The target was an Hpt domain-containing protein from unclassified Lachnospiraceae.

Target sequence: MDLQTKMRLERLGMDVPSTLARFLDNEKMLIKFLKKFEADDNMVKLTAAIKGGDVKTAFEAAHVLKGISANLSLGNLNTLISEQTELLRKEHLTQAGKMLPEVQEAYDEAKQIISILKV

Starting nanobody, numbered sequentially along the chain: QVQLVESGGGLVQAEGSLRLSCLVSGDNVRFYFVGWYRQAPGKQREFVARINGFGGINYADSVRGRFTISKDNSKKTLYLQMGSLQPEDTAVYYCRLIFRGIYWGQGTQVTVSS

Co-folded model of the target and the binder:
């Protein structure tokens, strides 16, 4: 993995050496799984559900994003979505809603960097 | 171990200025996703300003145009330049880092007298 790609993934909060180890040191496999994230629609669902007051749907979308971000080692997004998921589990919708801009930023940064990765 | 230490708080007259600093220390810490929050007496902690993982800057509407966030990566120091201060800016100001978890500083008191 070249230095520029490693630096980009680290800025997303990834521990690159440990993440590569989980993918059997296969950079192409890691990038292939990251590319699947581009098809994610749970951020749109999460945003709509919070704005519509639908705590159950918001929790389900947040919980999926928590799992995806953990599996892909997207540490910044995973940190923020994990906190938001717990607020939604407790039905603290207003507090979860205040996190939306920051969760969206971490999500968009992940998608932006993933979009420029080459298989 | 990651530590955040704020400084620069104090008492200032309305329309005055203050500059807050937050020194981040720790082994292998990445100083990228950082921000300022504040908590006034009897209120919940609220967002003030942040620099996200790739340098994008965001402000709360209540401080936009009056406060400026910046950082010095070589010194691992986050700054908040606060101008045109008003009594409603009175709060404990907290530095926050996102790096494999959420880290908070101890807070520094800012008091704006009328």
């Amino acid at each position: 993995m070249d230095l520029q790609t490693k630096m980009r993934l680290e800025r997303l909060g990834m521990d690159v050496p440990s993440t590569l180890a989980r993918f059997l040191d296969n950079e192409k496999m890691l990038i292939k799984f990251l590319k699947k994230f581009e098809a994610d629609d749970n951020m749109v669902k999460l945003t709509a559900a919070i704005k519509g007051g639908d705590v159950k749907t918001a929790f389900e979308a947040a919980h999926v994003l928590k799992g995806i971000s953990a599996n892909l080692s997207l540490g910044n997004l995973n940190t923020l979505i994990s906190e938001q998921t717990e607020l939604l589990r407790k039905e603290h919708l207003t507090q979860a809603g205040k996190m939306l801009p920051e969760v969206q930023e971490a999500y968009d940064e992940a998608k932006q960097i993933i979009s420029i990765l080459k298989v | 171990q990651v530590q955040l230490v704020e400084s620069g708080g104090g008492l200032v007259q309305a329309e005055g200025s203050l500059r807050l600093s937050c020194l981040v220390s720790g082994d292998n810490v990445r100083f990228y996703f950082v921000g300022w929050y504040r908590q006034a007496p009897g209120k919940q902690r609220e967002f003030v300003a942040r620099i996200n993982g790739f340098g994008g800057i965001n402000y709360a509407d209540s401080v936009r145009g009056r406060f400026t966030i910046s950082k010095d990566n070589s010194k691992k120091t986050l700054y908040l330049q606060m101008g045109s201060l008003q009594p409603e800016d009175t709060a404990v100001y907290y530095c926050r880092l996102i790096f494999r978890g959420i880290y908070w500083g101890q807070g520094t008191q800012v008091t704006v007298s009328s």

All structures and outcomes were computed, not measured by experiment.

## Design 1: Y32W

Binder Tyr32, in CDR1, rested against target Arg11. In predicted binding, Y32W left the nanobody on par with the starting design, which was kept. Tryptophan also reached target Glu10, but a backbone hydrogen bond from binder Gly53 was lost, perhaps offsetting the added surface.

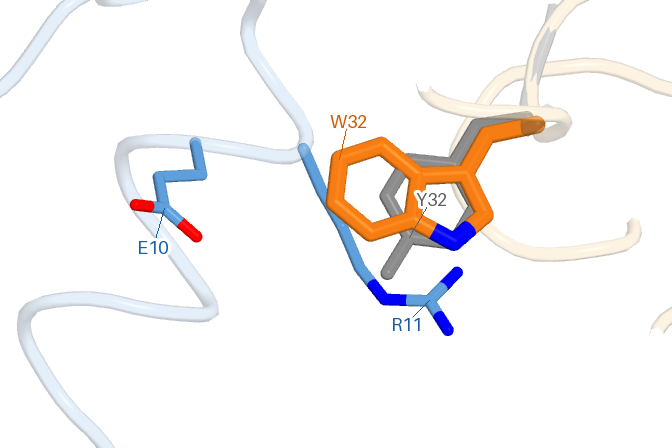
Y32W beside target Glu10 and Arg11, with the old side chain gray, the new one orange and target residues blue. These views use one predicted model apiece and draw its polar contacts as dashes; the text counts only contacts that most of the models share.

## Design 2: G53S

Binder Gly53, in CDR2, made backbone hydrogen bonds to target Arg11 and Glu109. For G53S, the prediction was essentially unchanged affinity. Serine preserved these bonds and added others to Arg11, Asn76 and Glu109. Such bonds may merely repay the cost of shedding water.

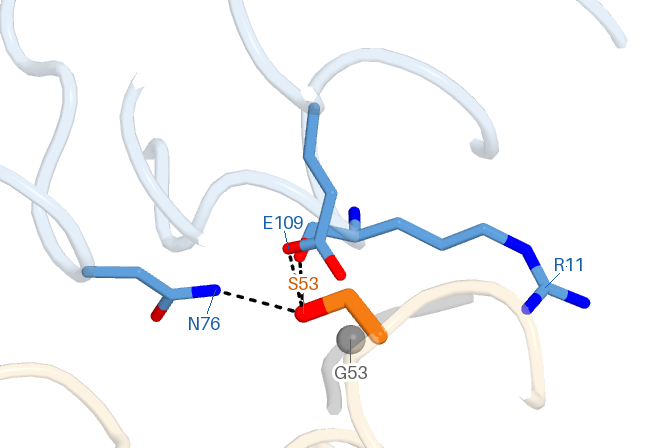
G53S with target Arg11, Asn76 and Glu109.

## Design 3: F33R/R50D

Binder Phe33 lay against target Asn76 and Glu102, while Arg50 touched Glu102 and formed a salt bridge with Glu105. F33R/R50D rendered the modelled binder less sticky. Arg33 only grazed the glutamates, and Asp50 found no lasting partner. Moving the positive charge apparently failed to replace the bridge, and aspartate suits an acidic surface poorly.

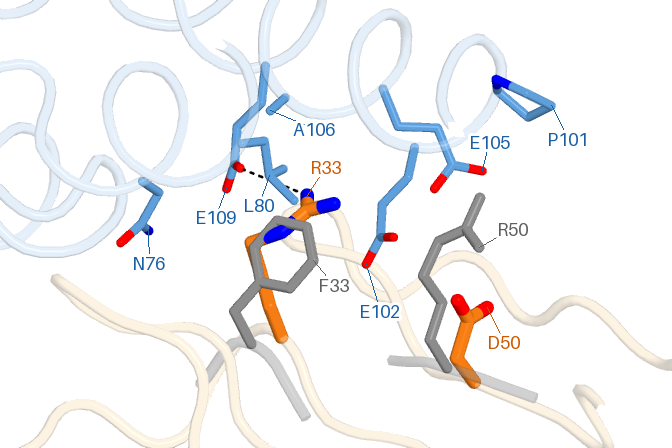
F33R/R50D near target Asn76, Glu102 and Glu105.

## Design 4: G53Y/R96N

Binder Gly53 sat close to target Arg11 and Glu109, and Arg96, in CDR3, paired with target Glu102. Grafting on G53Y/R96N greatly loosened the predicted grip. No reliable binding arrangement emerged. Tyrosine may have been too bulky where serine had fitted, and neutral asparagine cannot form a salt bridge; either could have been responsible.

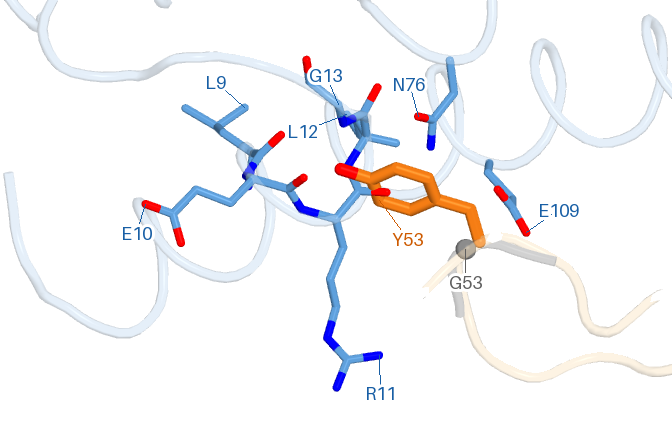
G53Y laid onto the earlier design's pose, near target Arg11, Asn76 and Glu109.

## Design 5: F54Y/I98E

Binder Phe54 nestled among target Arg8, Arg11, Leu12, Glu109 and Ile113, while Ile98 covered Asn76, Thr79 and Leu80. F54Y/I98E was predicted to be highly detrimental to binding. The nanobody could not be placed with confidence. Both substitutions brought polar groups to partly hydrophobic sites, where burial was probably costly.

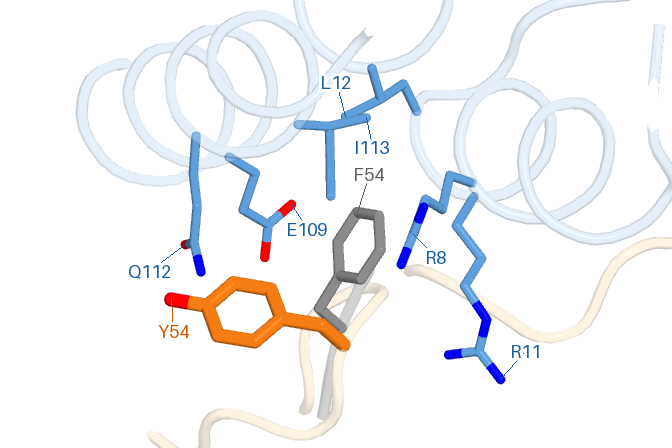
F54Y laid onto the earlier design's pose, among target Arg11, Leu12, Glu109 and Ile113.

## Design 6: G101S

Binder Gly101, in CDR3, hydrogen-bonded through its backbone to target Thr79. In predicted binding, G101S made the nanobody superior to the starting design, and it was carried forward. Serine itself hardly met Thr79, but binder Phe99 gained contact with target Gly13, and the Arg100 backbone bonded to target Asn76. Other contacts disappeared, so the explanation is uncertain; replacing flexible glycine may have adjusted the loop.

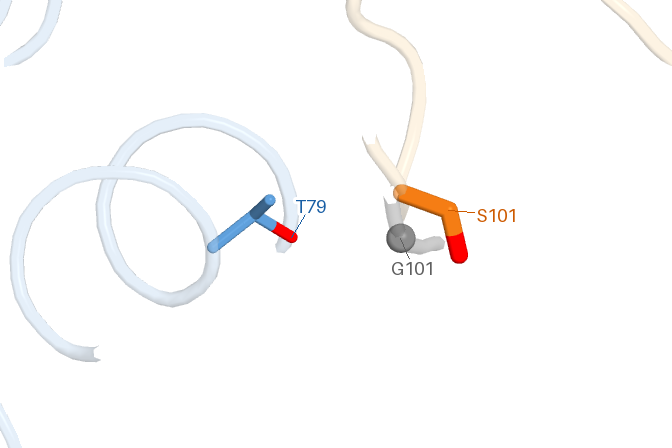
G101S beside target Thr79.

## Design 7: F99W/I102F

In CDR3, binder Phe99 touched target Gly13 and Ile102 touched Thr79. For F99W/I102F, the predicted outcome was a gain of affinity, and both substitutions were kept. Trp99 extended to target Met14, while Phe102 spread across Thr79, Leu80 and Glu83. The larger aromatic side chains probably buried more surface, though their separate contributions were unresolved.

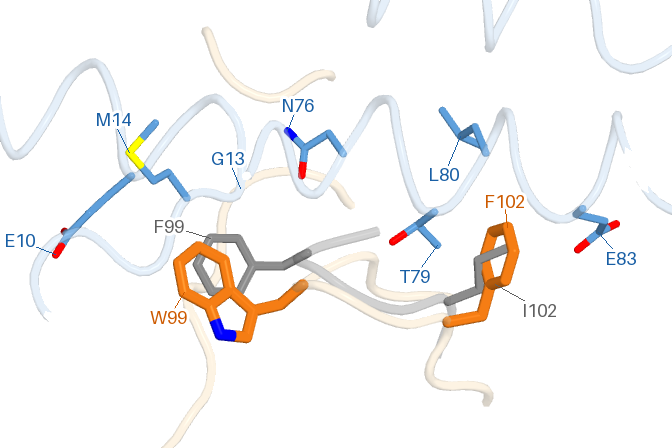
F99W/I102F with target Gly13, Met14, Thr79, Leu80 and Glu83.

## Design 8: F33W/F54Y/R100D

Binder Phe33 contacted target Asn76, Leu80 and Glu102, Phe54 occupied its site by Leu12 and Ile113, and Arg100 lay beside Asp15. F33W/F54Y/R100D was expected to render the binder far less sticky than the best design so far. No dependable complex was obtained. Asp100 could have repelled target Asp15, and either enlarged ring could have crowded the interface.

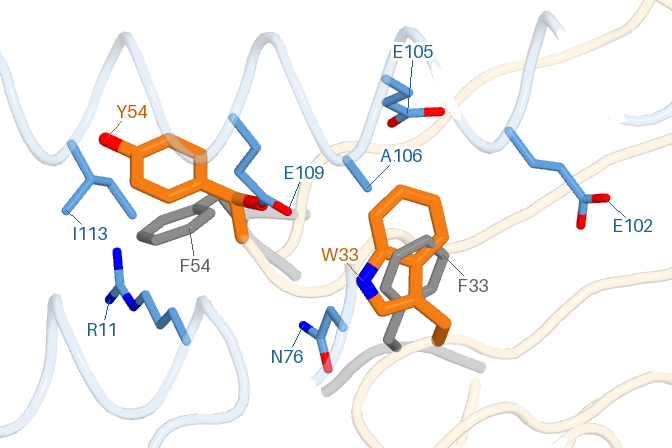
F54Y and F33W near target Arg11, Asn76, Glu102, Glu109 and Ile113.

## Design 9: F102Q

Binder Phe102 covered target Thr79, Leu80 and Glu83. Grafting F102Q onto the best design so far sharply loosened its predicted grip. Glutamine hydrogen-bonded to Glu83 but gave up the ring's packing. Even a new salt bridge from binder Arg96 to Glu83 did not compensate, suggesting that this patch rewarded nonpolar coverage over polar pairing.

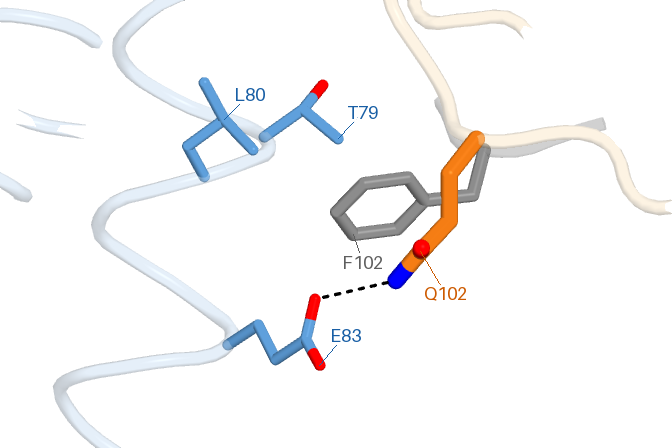
F102Q against target Thr79, Leu80 and Glu83.

## Design 10: F33E/F54Y/G56N

Binder Phe33 sat against target Asn76, Leu80 and Glu102, and Phe54 by Leu12 and Ile113; Gly56 had no consistent partner. F33E/F54Y/G56N was computed to be very harmful to binding. Its placement on the target was uncertain. Glu33 probably faced repulsion from target Glu102. F54Y also recurred in a design lacking a reliable pose, though it was never tested alone.

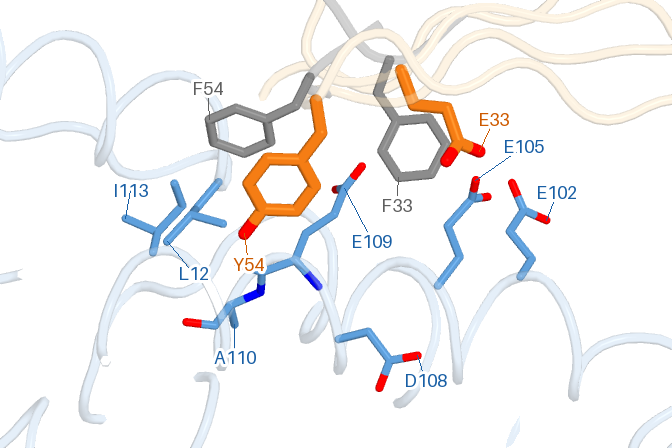
F54Y and F33E laid onto the earlier design's pose, near target Leu12, Glu102, Glu105 and Ile113.

## Design 11: G53S/F102I

Binder Gly53 bonded through its backbone to target Arg11, and Phe102 spanned Thr79, Leu80 and Glu83. In modelled binding, G53S/F102I made the nanobody inferior to the best design so far. Ser53 added hydrogen bonds to target Glu109, but Ile102 reached only Thr79. Since G53S alone had been neutral earlier, losing the ring was the likelier cause.

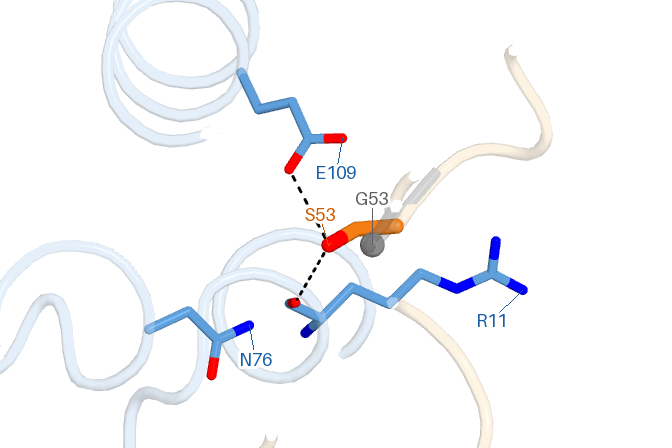
G53S near target Arg11, Asn76 and Glu109.

## Design 12: Y32M/F33L/I98V

Binder Tyr32 touched target Glu10 and Arg11; Phe33 touched Asn76, Leu80 and Glu102; and Ile98 touched Thr79 and Leu80. For Y32M/F33L/I98V, the prediction was higher affinity, and all three were carried forward. Met32 retained Arg11, Leu33 retained Asn76, and Val98 met Asn76 and Thr79. Elsewhere, binder Trp99 reached target Asn76, framework Gln44 bonded to target Gln95, and Phe54 exchanged Arg11 and Leu12 for Gln112. Smaller nonpolar side chains may together have let the nanobody settle more favorably.

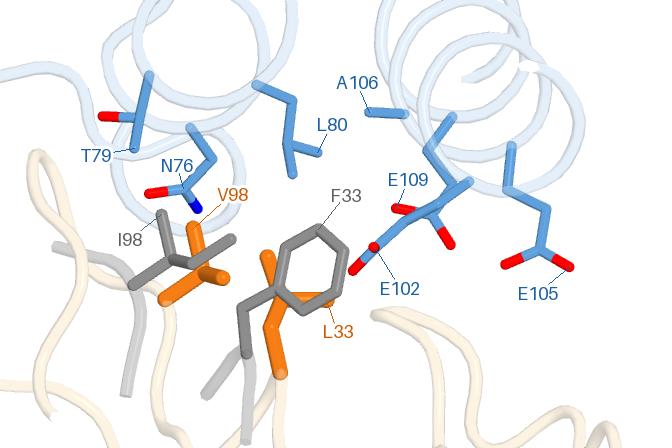
I98V and F33L near target Asn76, Thr79, Leu80 and Glu102.

## Design 13: R30D/F54E/S101G

Binder Arg30 sat near the similarly charged target Arg11, Phe54 rested on Glu109, Gln112 and Ile113, and the Ser101 backbone bonded to Thr79. R30D/F54E/S101G rendered the modelled binder much less sticky. Gly101 kept that bond, but Asp30 and Glu54 only brushed the target. Replacing a ring with a negative charge beside Glu109 probably hurt, as might reversing the helpful G101S.

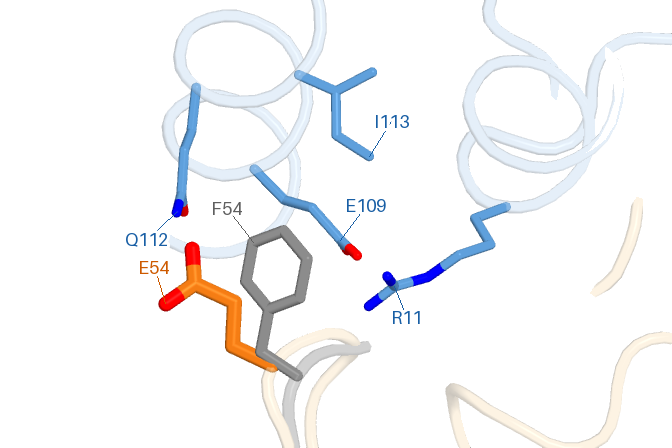
F54E with target Arg11, Glu109, Gln112 and Ile113.

## Design 14: R50K/F54T

Binder Arg50 touched target Glu102 and bridged to Glu105, while Phe54 covered Glu109, Gln112 and Ile113. Grafting on R50K/F54T greatly weakened the predicted hold. Lys50 kept only the bridge, Thr54 made scant contact, and hydrogen bonds from binder Gly53 and Asn58 were lost. Threonine was probably too small to stand in for the ring.

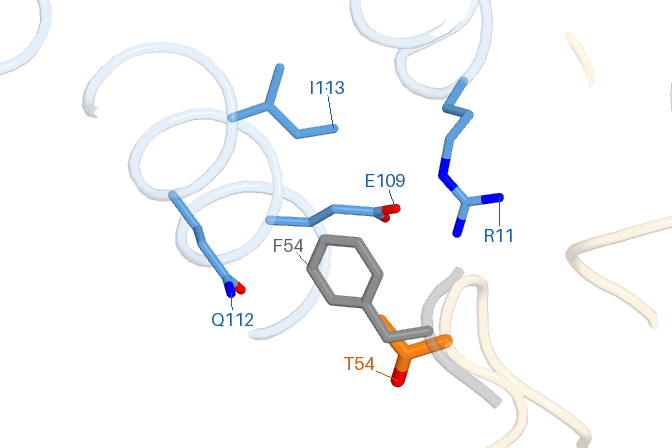
F54T with target Arg11, Glu109, Gln112 and Ile113.

## Design 15: R50K

Binder Arg50 engaged target Glu102 and Glu105. Relative to the best design so far, R50K alone was predicted to be detrimental. Lysine kept both contacts, and only the bond from binder Gln44 to target Gln95 vanished, so the contacts explained little. Arginine's broad, flat charged group may fit the glutamates better. The larger loss in the previous design pointed to an added cost from F54T.

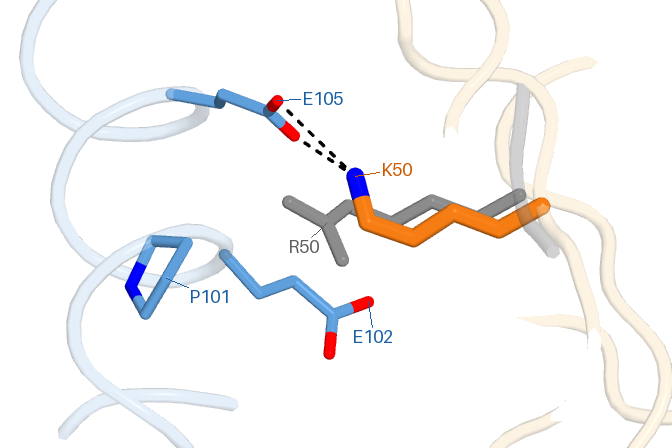
R50K beside target Pro101, Glu102 and Glu105.

## Design 16: R30Y/F54V/N58L

Binder Arg30 neighbored target Arg11, Phe54 lay across Glu109, Gln112 and Ile113, and Asn58 hydrogen-bonded to Glu105. In predicted binding, R30Y/F54V/N58L made the nanobody far inferior to the best design so far. Tyr30 engaged target Glu10 and Arg11, but Val54 and Leu58 scarcely reached the surface. Losing the ring's coverage and asparagine's bond apparently outweighed the new contacts.

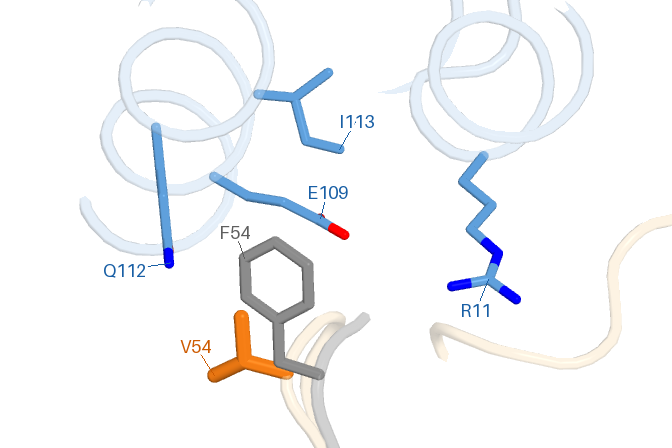
F54V with target Arg11, Glu109, Gln112 and Ile113.

## Design 17: R30F/M32F/L33I

In CDR1, binder Arg30 and Met32 adjoined target Arg11, and Leu33 touched Asn76. For R30F/M32F/L33I, the predicted outcome was a loss of affinity. Neither phenylalanine held a lasting contact, Ile33 only skimmed the target, and binder Trp99 traded Asn76 for Glu10. Added hydrophobicity probably offered little without a matching shape.

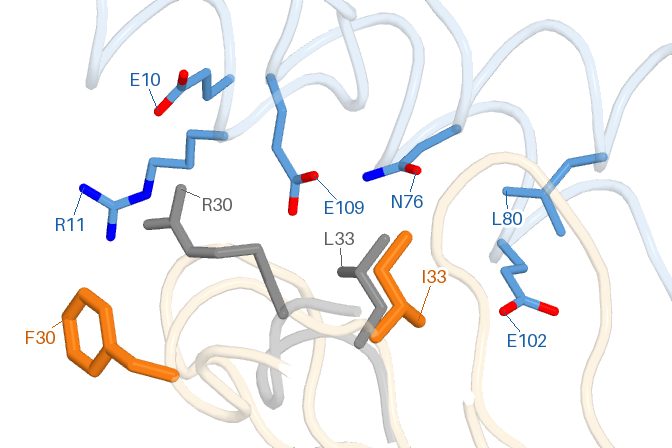
L33I and R30F near target Glu10, Arg11, Asn76 and Leu80.

## What the predictions favored

Design 12 was the best overall, carrying Y32M/F33L/I98V/F99W/G101S/I102F. It had a confidently modelled interface and was predicted to bind far better than the starting nanobody.

Final sequence: QVQLVESGGGLVQAEGSLRLSCLVSGDNVRFMLVGWYRQAPGKQREFVARINGFGGINYADSVRGRFTISKDNSKKTLYLQMGSLQPEDTAVYYCRLVWRSFYWGQGTQVTVSS

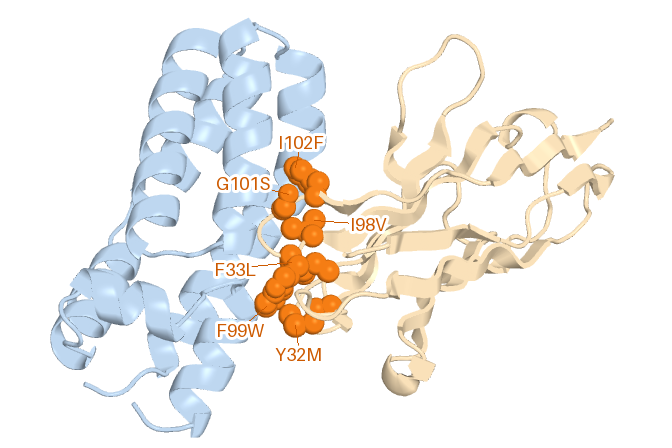
The whole final complex, with the target pale blue, the binder pale orange and side chains that differ from the start as orange spheres.

The predictions favored aromatic coverage at separate sites: binder Phe102 over target Thr79, Leu80 and Glu83, Trp99 by Gly13 and Asn76, and Phe54 over Glu109, Gln112 and Ile113. Every design replacing Phe54 fared far worse, although each carried other substitutions too. Smaller nonpolar side chains were favored as a set at binder positions 32, 33 and 98, facing target Arg11, Asn76 and Thr79.

The target's acidic helix was matched by binder Arg96 at Glu102, and by Arg50 and Asn58 at Glu105, with arginine preferred to lysine at position 50. In CDR3, serine was favored over glycine at 101, next to Arg100, which bonded to the target's backbone at Gly13 and Met14. Position 53 tolerated glycine or serine.

The predictions argued against acidic side chains near the target's carboxylates, bulk at position 53, and shrinking the rings at 54 and 102 or making them polar. Of these, only position 102 was tested in isolation, and there a new hydrogen bond did not make up for lost packing.